The target, a DUF433 domain-containing protein from Desulfobacterales: MGIMDIKLNPINIEDYLEIQSNMMRLKGYRIGIEHIVKCYQEGFTAEQISQEFPGVSLMKIYVIIAYYLQNKKTVDKYINQQIFFAEQQMKQDDQKTPLPVVERLRTIRRQKEKVLNENTFFTG

The starting nanobody (VHH), numbered sequentially along the chain: EVQLVESGGGLVQTGDSLRLSCAASGSRFGILIMAWFRQAPGKQRELVARVTITGRLTYADFAKVRFTISRDTAKQTVYLQMSSLRPEDTAVYYCAVYAFGRTYWGQGTQVTVSS

Structure prediction before any mutation:
């Protein structure tokens, strides 16, 4: 079938996905692909997913979804590993960062007490 | 970014039930874990329960029988149903969410259980 000479720009996954230290992230962003894949698995459309990641084109969302569908078993295993990692990070964050003890969101003013150091540090 | 709003706390009597809710707003997609922690006066914060995006549940020993965590995926809301409440359950209850590579914390809701 060489009658029609159609030339298409190739989609090269390395333009969309980077793998570093066994982590799969959207190239150019600090976003692991597990977040995109899980939204898709929950039934959200690529259009809905794209709106939640400002600056990420719809094209990039569809490429990640297509890559997932082609590599389901491997990516599902990877996502489970990321969830176990997330559980450990949440445990560590709890141990390192005391919760606000009744802080208004203050960020705020340095405070009425003349302490030499801020003893409560809030992360969010 | 994720913003968390807890609700449902209050003053109740021993034996009562109470349901806490935590709604994730802003960029709610991509949440991997939703959890409840609590901190009683003078104590370190402790896990109460968590649920992962795959549905796996984890409970602290004190919560296994009397508390139930659940989520509504469509609303991105996590619930903690607490039953048979005791004075030792008095604490500030915090919603926590792991999303986008970090943990987000709510401001907390006070639960007070009187004798």

The site was mostly helical. The binder lay along a target helix presenting hydrophobic I83, A86 and M90 beside acidic E87, D93 and D94, while CDR1 and CDR2 reached a second patch at target E34, H35 and K38. Nothing here was measured: the structures were computed, and each effect on binding was judged from a prediction of the interface.

## Step 1: S27N and G30T

In CDR1, S27 had no lasting contact, and the G30 backbone hydrogen-bonded to target H35. With both mutations, the binder was expected to bind much more tightly, and it became the parent. The pose shifted, and T30 packed against target H35 and hydrogen-bonded to it and to the backbone of target R30 and G32. N27 stayed free, so threonine seems the likelier contributor, though it was not tested alone.

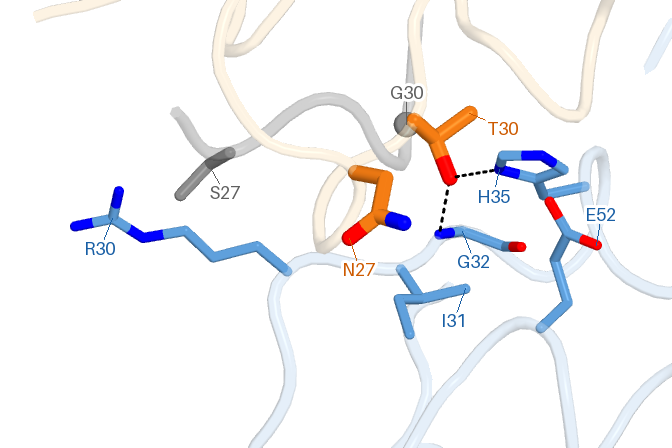
G30T and S27N near target R30, G32 and H35, with the old binder overlaid on the new pose (old side chains gray, new orange, target blue). Each close-up shows one of several predicted models, with close polar atoms joined by dashes; the text goes by what most predictions agree on, which may be fewer bonds.

## Step 2: I53L, Y98D and T103L

Binder I53 sat against target E34, H35, K38 and I83. In CDR3, Y98 touched target A86 and Q89, and T103 touched target M90 and hydrogen-bonded to D93. The variant's complex was predicted to be much weaker than the parent's. No reliable pose emerged, but an aspartate near this acidic helix may have been costly.

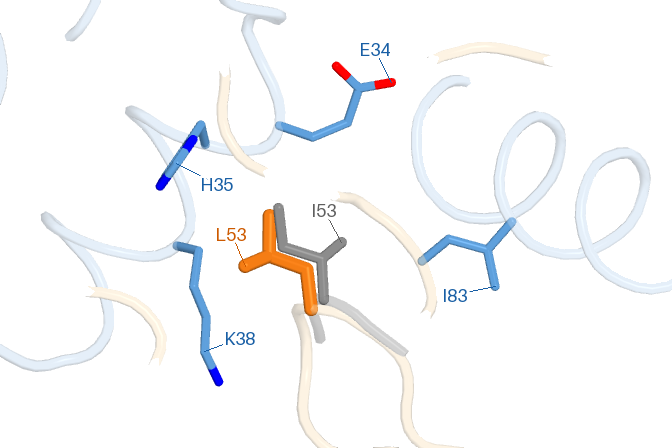
I53L overlaid on the parent's pose, beside target E34, H35, K38 and I83.

## Step 3: I33K and I53Y

Binder I33 rested on target A86, E87 and M90, and I53 spanned target K38 and I83. When these mutations were modeled, the complex was greatly destabilized. The binder could not be placed with confidence; a partly buried lysine or an oversized ring could be responsible.

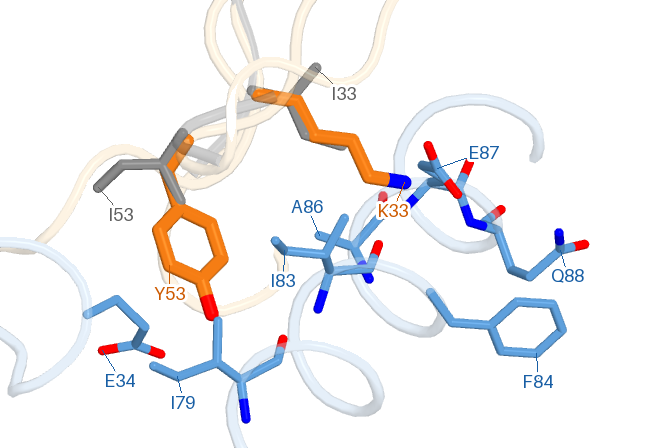
I53Y and I33K overlaid on the parent's pose, near target I83, A86 and E87.

## Step 4: T52Y and I53F

Both of these CDR2 residues leaned on target I83. Predicted binding by the variant trailed far behind the parent's. Its pose was uncertain, so crowding by two adjacent rings is only a guess.

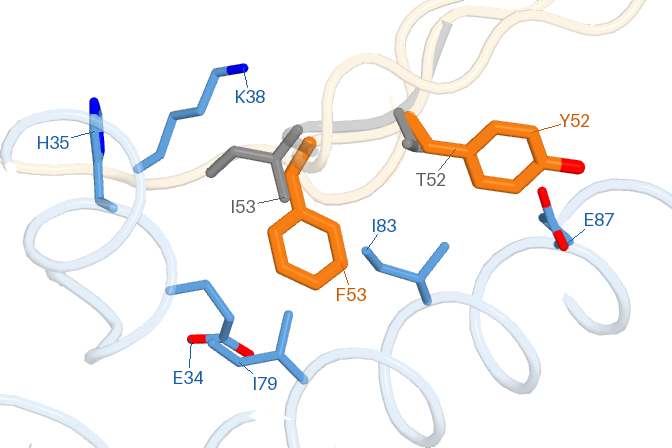
I53F and T52Y overlaid on the parent's pose, near target K38 and I83.

## Step 5: T54R, F100D and R102K

Binder T54 touched target I83, F100 lay against target R30, and R102 grazed target D93. Once these mutations were in the sequence, predicted affinity was higher, and all three were kept. R54 formed a salt bridge with target D76, hydrogen-bonded to Q41 and lay along I79 and I83. D100 paired with target R25 and R30, K102 had no stable partner, and I53 left target H35. Matching charges in two places probably helped.

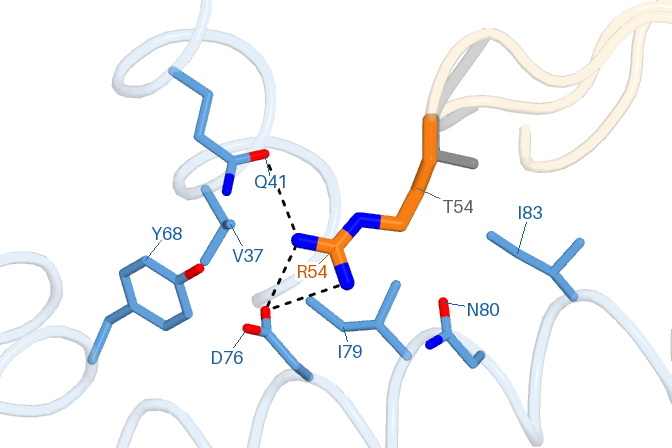
T54R among target Q41, D76, I79 and I83.

## Step 6: R54S, R56G and Y98G

Binder R54 and R56 bridged to target D76 and E87, respectively, and Y98 covered target A86 and Q89. With these mutations, the binder was expected to bind less tightly. Both salt bridges vanished, S54 only skimmed the surface, and G98 scarcely reached target M90. New hydrogen bonds from T103 to target Q89 apparently did not compensate.

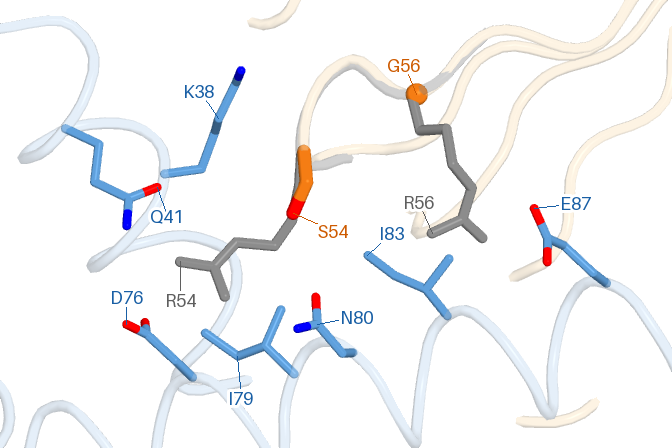
R54S and R56G near target D76, I83 and E87.

## Step 7: R50H, I53E and T103N

Binder R50 paired with target E87, I53 touched target E34, K38 and I83, and T103 hydrogen-bonded to target D93. The resulting complex was predicted to be far weaker than the parent's, with no trustworthy pose. Removing a positive charge and adding a negative one plausibly suited the acidic surroundings poorly.

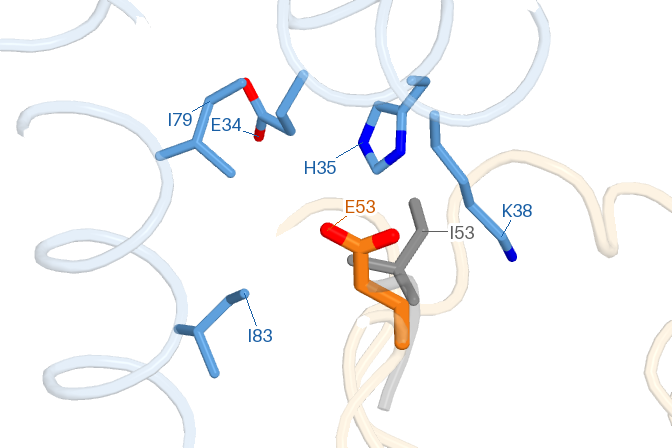
I53E beside target E34, K38 and I83.

## Step 8: T52M and Y98Q

Binder T52 contacted target I83, and Y98 contacted target A86 and Q89. When the pair was modeled, the complex was strongly destabilized. There was no dependable pose, and so no contacts to explain why.

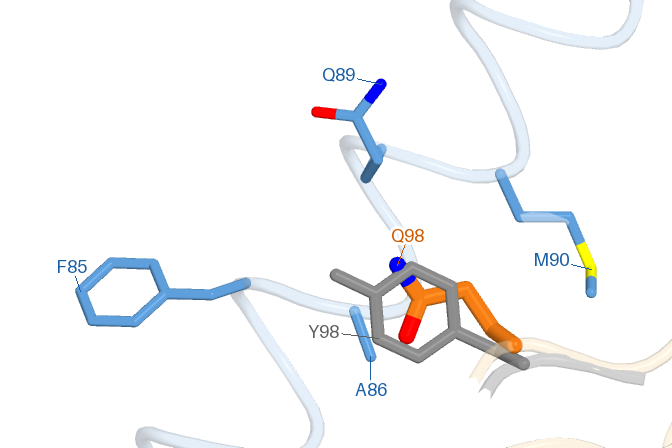
Y98Q beside target A86, Q89 and M90.

## Step 9: I53M and R54T

Binder I53 lay against target E34, K38 and I83, while R54 held target Q41 and D76. The variant's computed binding fell far short of the parent's. M53 kept the same packing partners but lost a backbone hydrogen bond to target K38, and T54 reached neither of arginine's polar partners. That suggests the arginine was the greater loss.

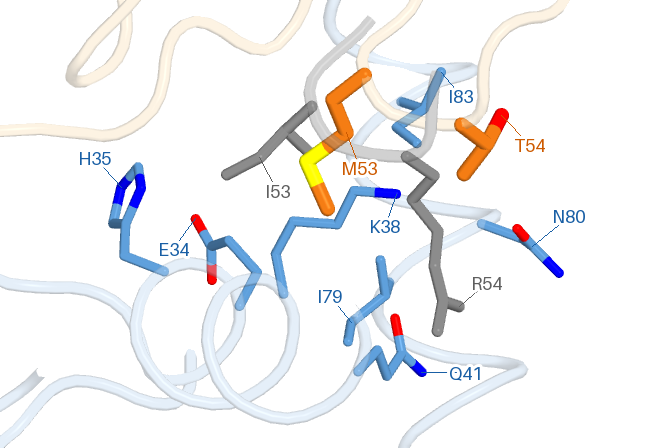
I53M and R54T near target E34, K38, Q41 and I83.

## Step 10: F29H and R54Y

Binder F29 rested on target R30, and R54 bridged to target D76. With both replaced, predicted affinity was lower. H29 met target I31, F53 and H35, while Y54 covered target K38, I79 and I83 and hydrogen-bonded to the E34 backbone. These contacts seemingly could not offset the missing salt bridge and some lost T30 contacts.

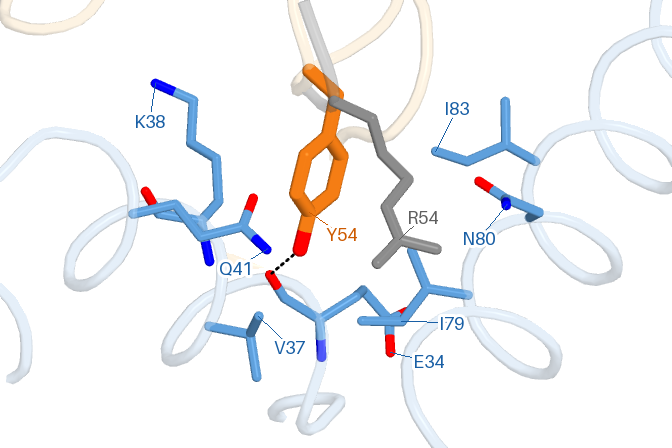
R54Y among target E34, K38, I79 and I83.

## Step 11: R28I and Y98L

Binder R28 hydrogen-bonded to the backbone of target E52, and Y98 lay on target A86 and Q89. With these mutations, the binder was expected to bind more tightly, and it became the parent. L98 kept both partners and added target M90, whereas I28 only brushed target H35. The pose shifted: N27 met target R30, F29 moved onto target I31 and made a backbone hydrogen bond with G32, and T30 gave up some contacts. Either leucine's fit or the rearranged CDR1 could explain the gain.

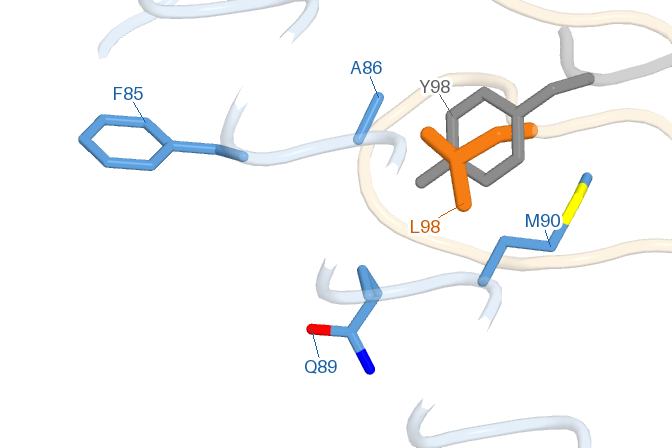
Y98L beside target A86, Q89 and M90.

## Step 12: A96L, L98V and T103L

All three CDR3 residues touched target M90, A96 only lightly, and T103 also hydrogen-bonded to target D93. In the model, the mutations greatly destabilized the complex. No convincing pose remained, perhaps because they reshaped the surface around target M90 while removing threonine's hydroxyl.

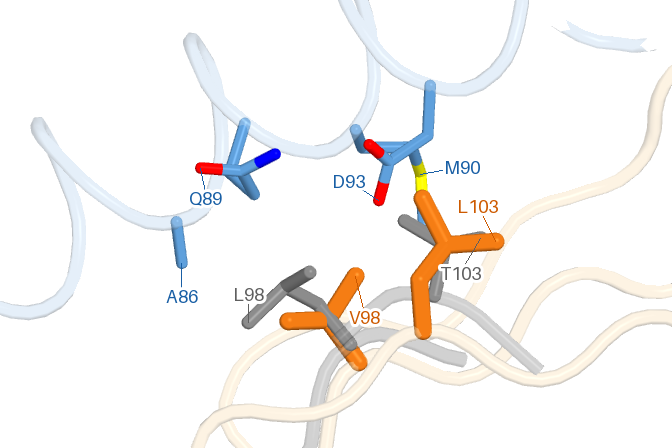
T103L and L98V overlaid on the parent's pose, near target M90 and D93.

## Step 13: L32Y, R56P and V97I

Binder L32 nestled against target E34, Q82 and A86, R56 paired with target E87, and V97 grazed target M90. Predicted binding lagged far behind the parent's, and the pose was unresolved. Tyrosine's bulk, the lost charge and proline's backbone constraint are all possible causes.

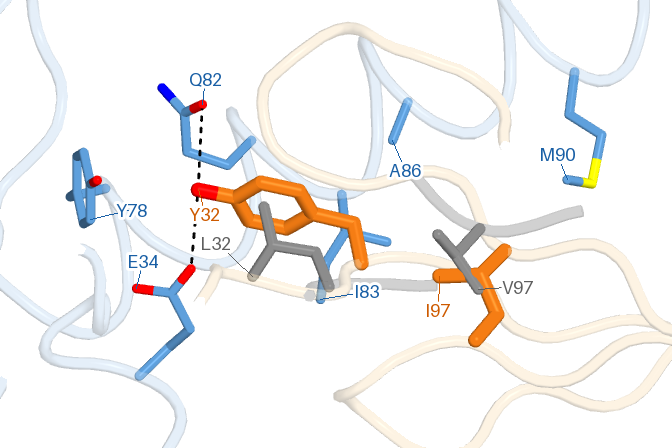
L32Y and V97I near target E34, Q82, A86 and M90.

## Step 14: L98Y and T103L

Binder L98 and T103 shared target M90, with T103 also bonded to target D93. Once both were changed, computed affinity was lower. Y98 did not reach target M90, and L103 touched it but lost the hydrogen bonds to D93. The pose also shifted, undoing the CDR1 contacts gained in step 11, so several losses may have contributed.

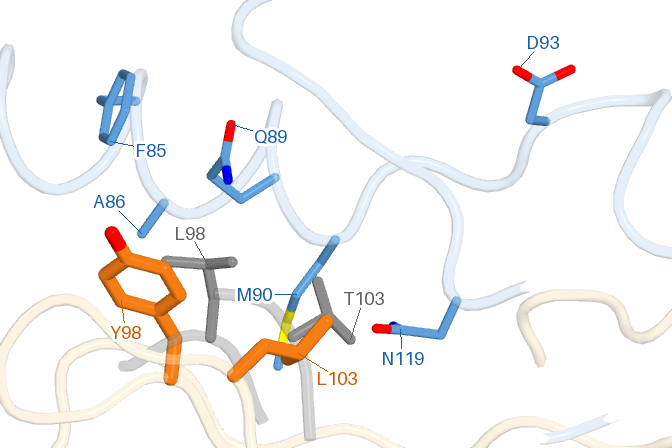
L98Y and T103L along target A86, Q89, M90 and D93.

## Step 15: T30G, R54T and L98Y

Binder T30 touched target R30, R54 engaged target Q41, D76 and N80, and L98 covered target A86, Q89 and M90. With all three reverted, the binder was expected to bind much less tightly. In a shifted pose, G30 made only glancing contacts and T54 kept just target I83. Y98 retained leucine's partners, which points toward the other two positions.

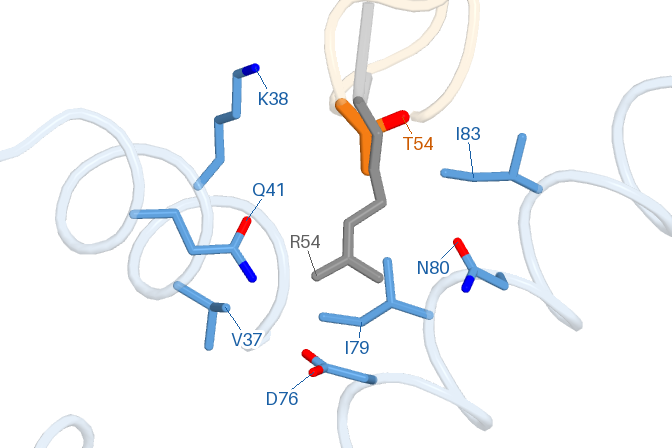
R54T near target Q41, D76, N80 and I83.

## Step 16: R54T, L57I and D100F

Binder R54 and D100 formed salt bridges with target D76 and R25, respectively, while L57 had no persistent contact. This complex was predicted to be much weaker than the parent's. T54 touched target I83, F100 lay against target R25, and I57 stayed free. Trading two charge pairs for simple packing was the likely cost.

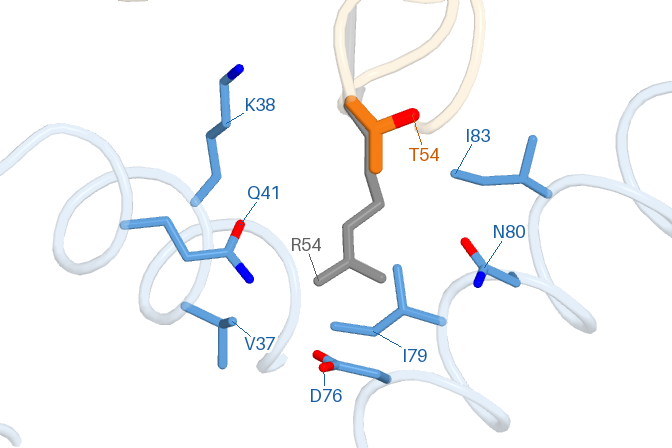
R54T with target D76, I79 and I83.

## Step 17: R54T and D100F

The same partners of target D76 and R25 were mutated, this time leaving binder L57 alone. When modeled, the complex was again greatly destabilized, with the same contacts at T54 and F100. L57I was therefore not needed for the loss. Since K102 was still present, this supports R54 and D100 as the useful part of step 5, without separating them.

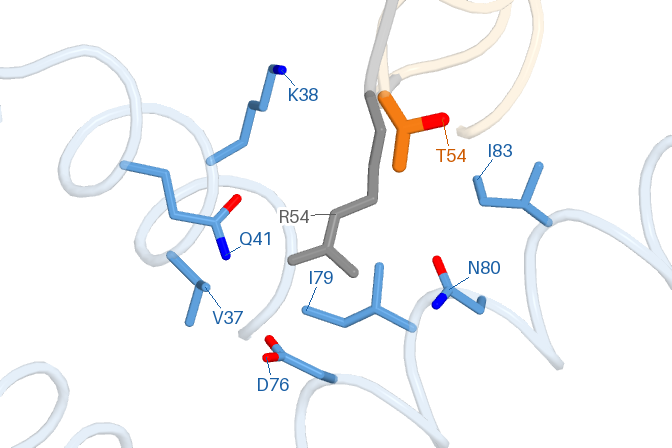
R54T beside target Q41, D76 and I83.

## Step 18: R54Q and D100I

Binder R54 reached past target I79 and I83 to D76, and D100 paired with target R25. Predicted binding by the variant fell far below the parent's. No pose was credible, but neither replacement can form a salt bridge, consistent with a need for charge at one or both positions.

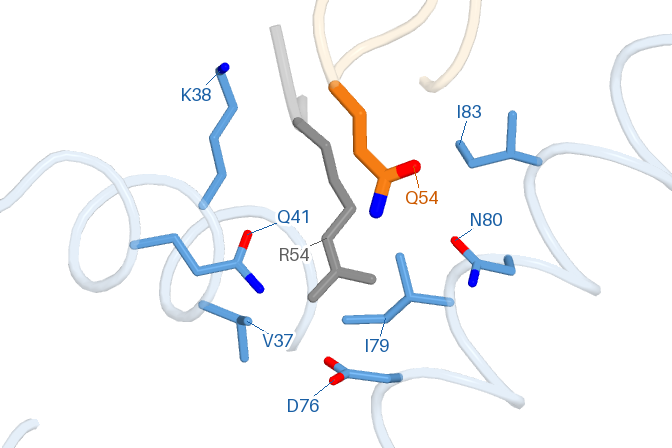
R54Q near target Q41, D76, N80 and I83.

## The final design

The best design came from step 11. It carried S27N, R28I, G30T, T54R, Y98L, F100D and R102K, had a confidently modeled interface, and was predicted to bind far more tightly than the start.

Its sequence: EVQLVESGGGLVQTGDSLRLSCAASGNIFTILIMAWFRQAPGKQRELVARVTIRGRLTYADFAKVRFTISRDTAKQTVYLQMSSLRPEDTAVYYCAVLADGKTYWGQGTQVTVSS

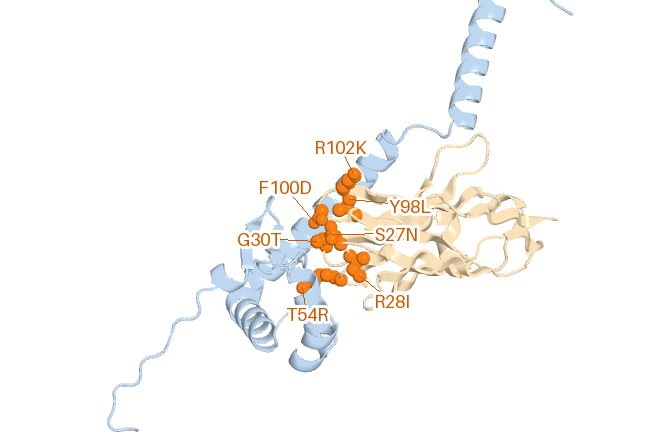
The final complex, with the target pale blue, the binder pale orange and the side chains that differ from the start as orange spheres.

## What the target wants

The predictions favor moderately sized hydrophobic side chains along target I83, A86 and M90, supplied by binder L32, I33, I53 and L98 with support from framework F37. At the patch from target R30 to H35, they favor a CDR1 with F29 and T30, combining packing with backbone hydrogen bonds.

Around that core, they favor complementary polar groups: R54 for target D76, D100 for target R25, R50 and R56 for target E87, R45 for target D94, and T103 for target D93. Every variant that gave up R54 was predicted to bind worse, plausibly because arginine offers both reach and charge.

They argue against rings at binder positions 32, 52 and 53, charges at 33, 53 and 98, and losing the hydroxyl at 103. Each of these came with other mutations, however, so the individual warnings remain inferences.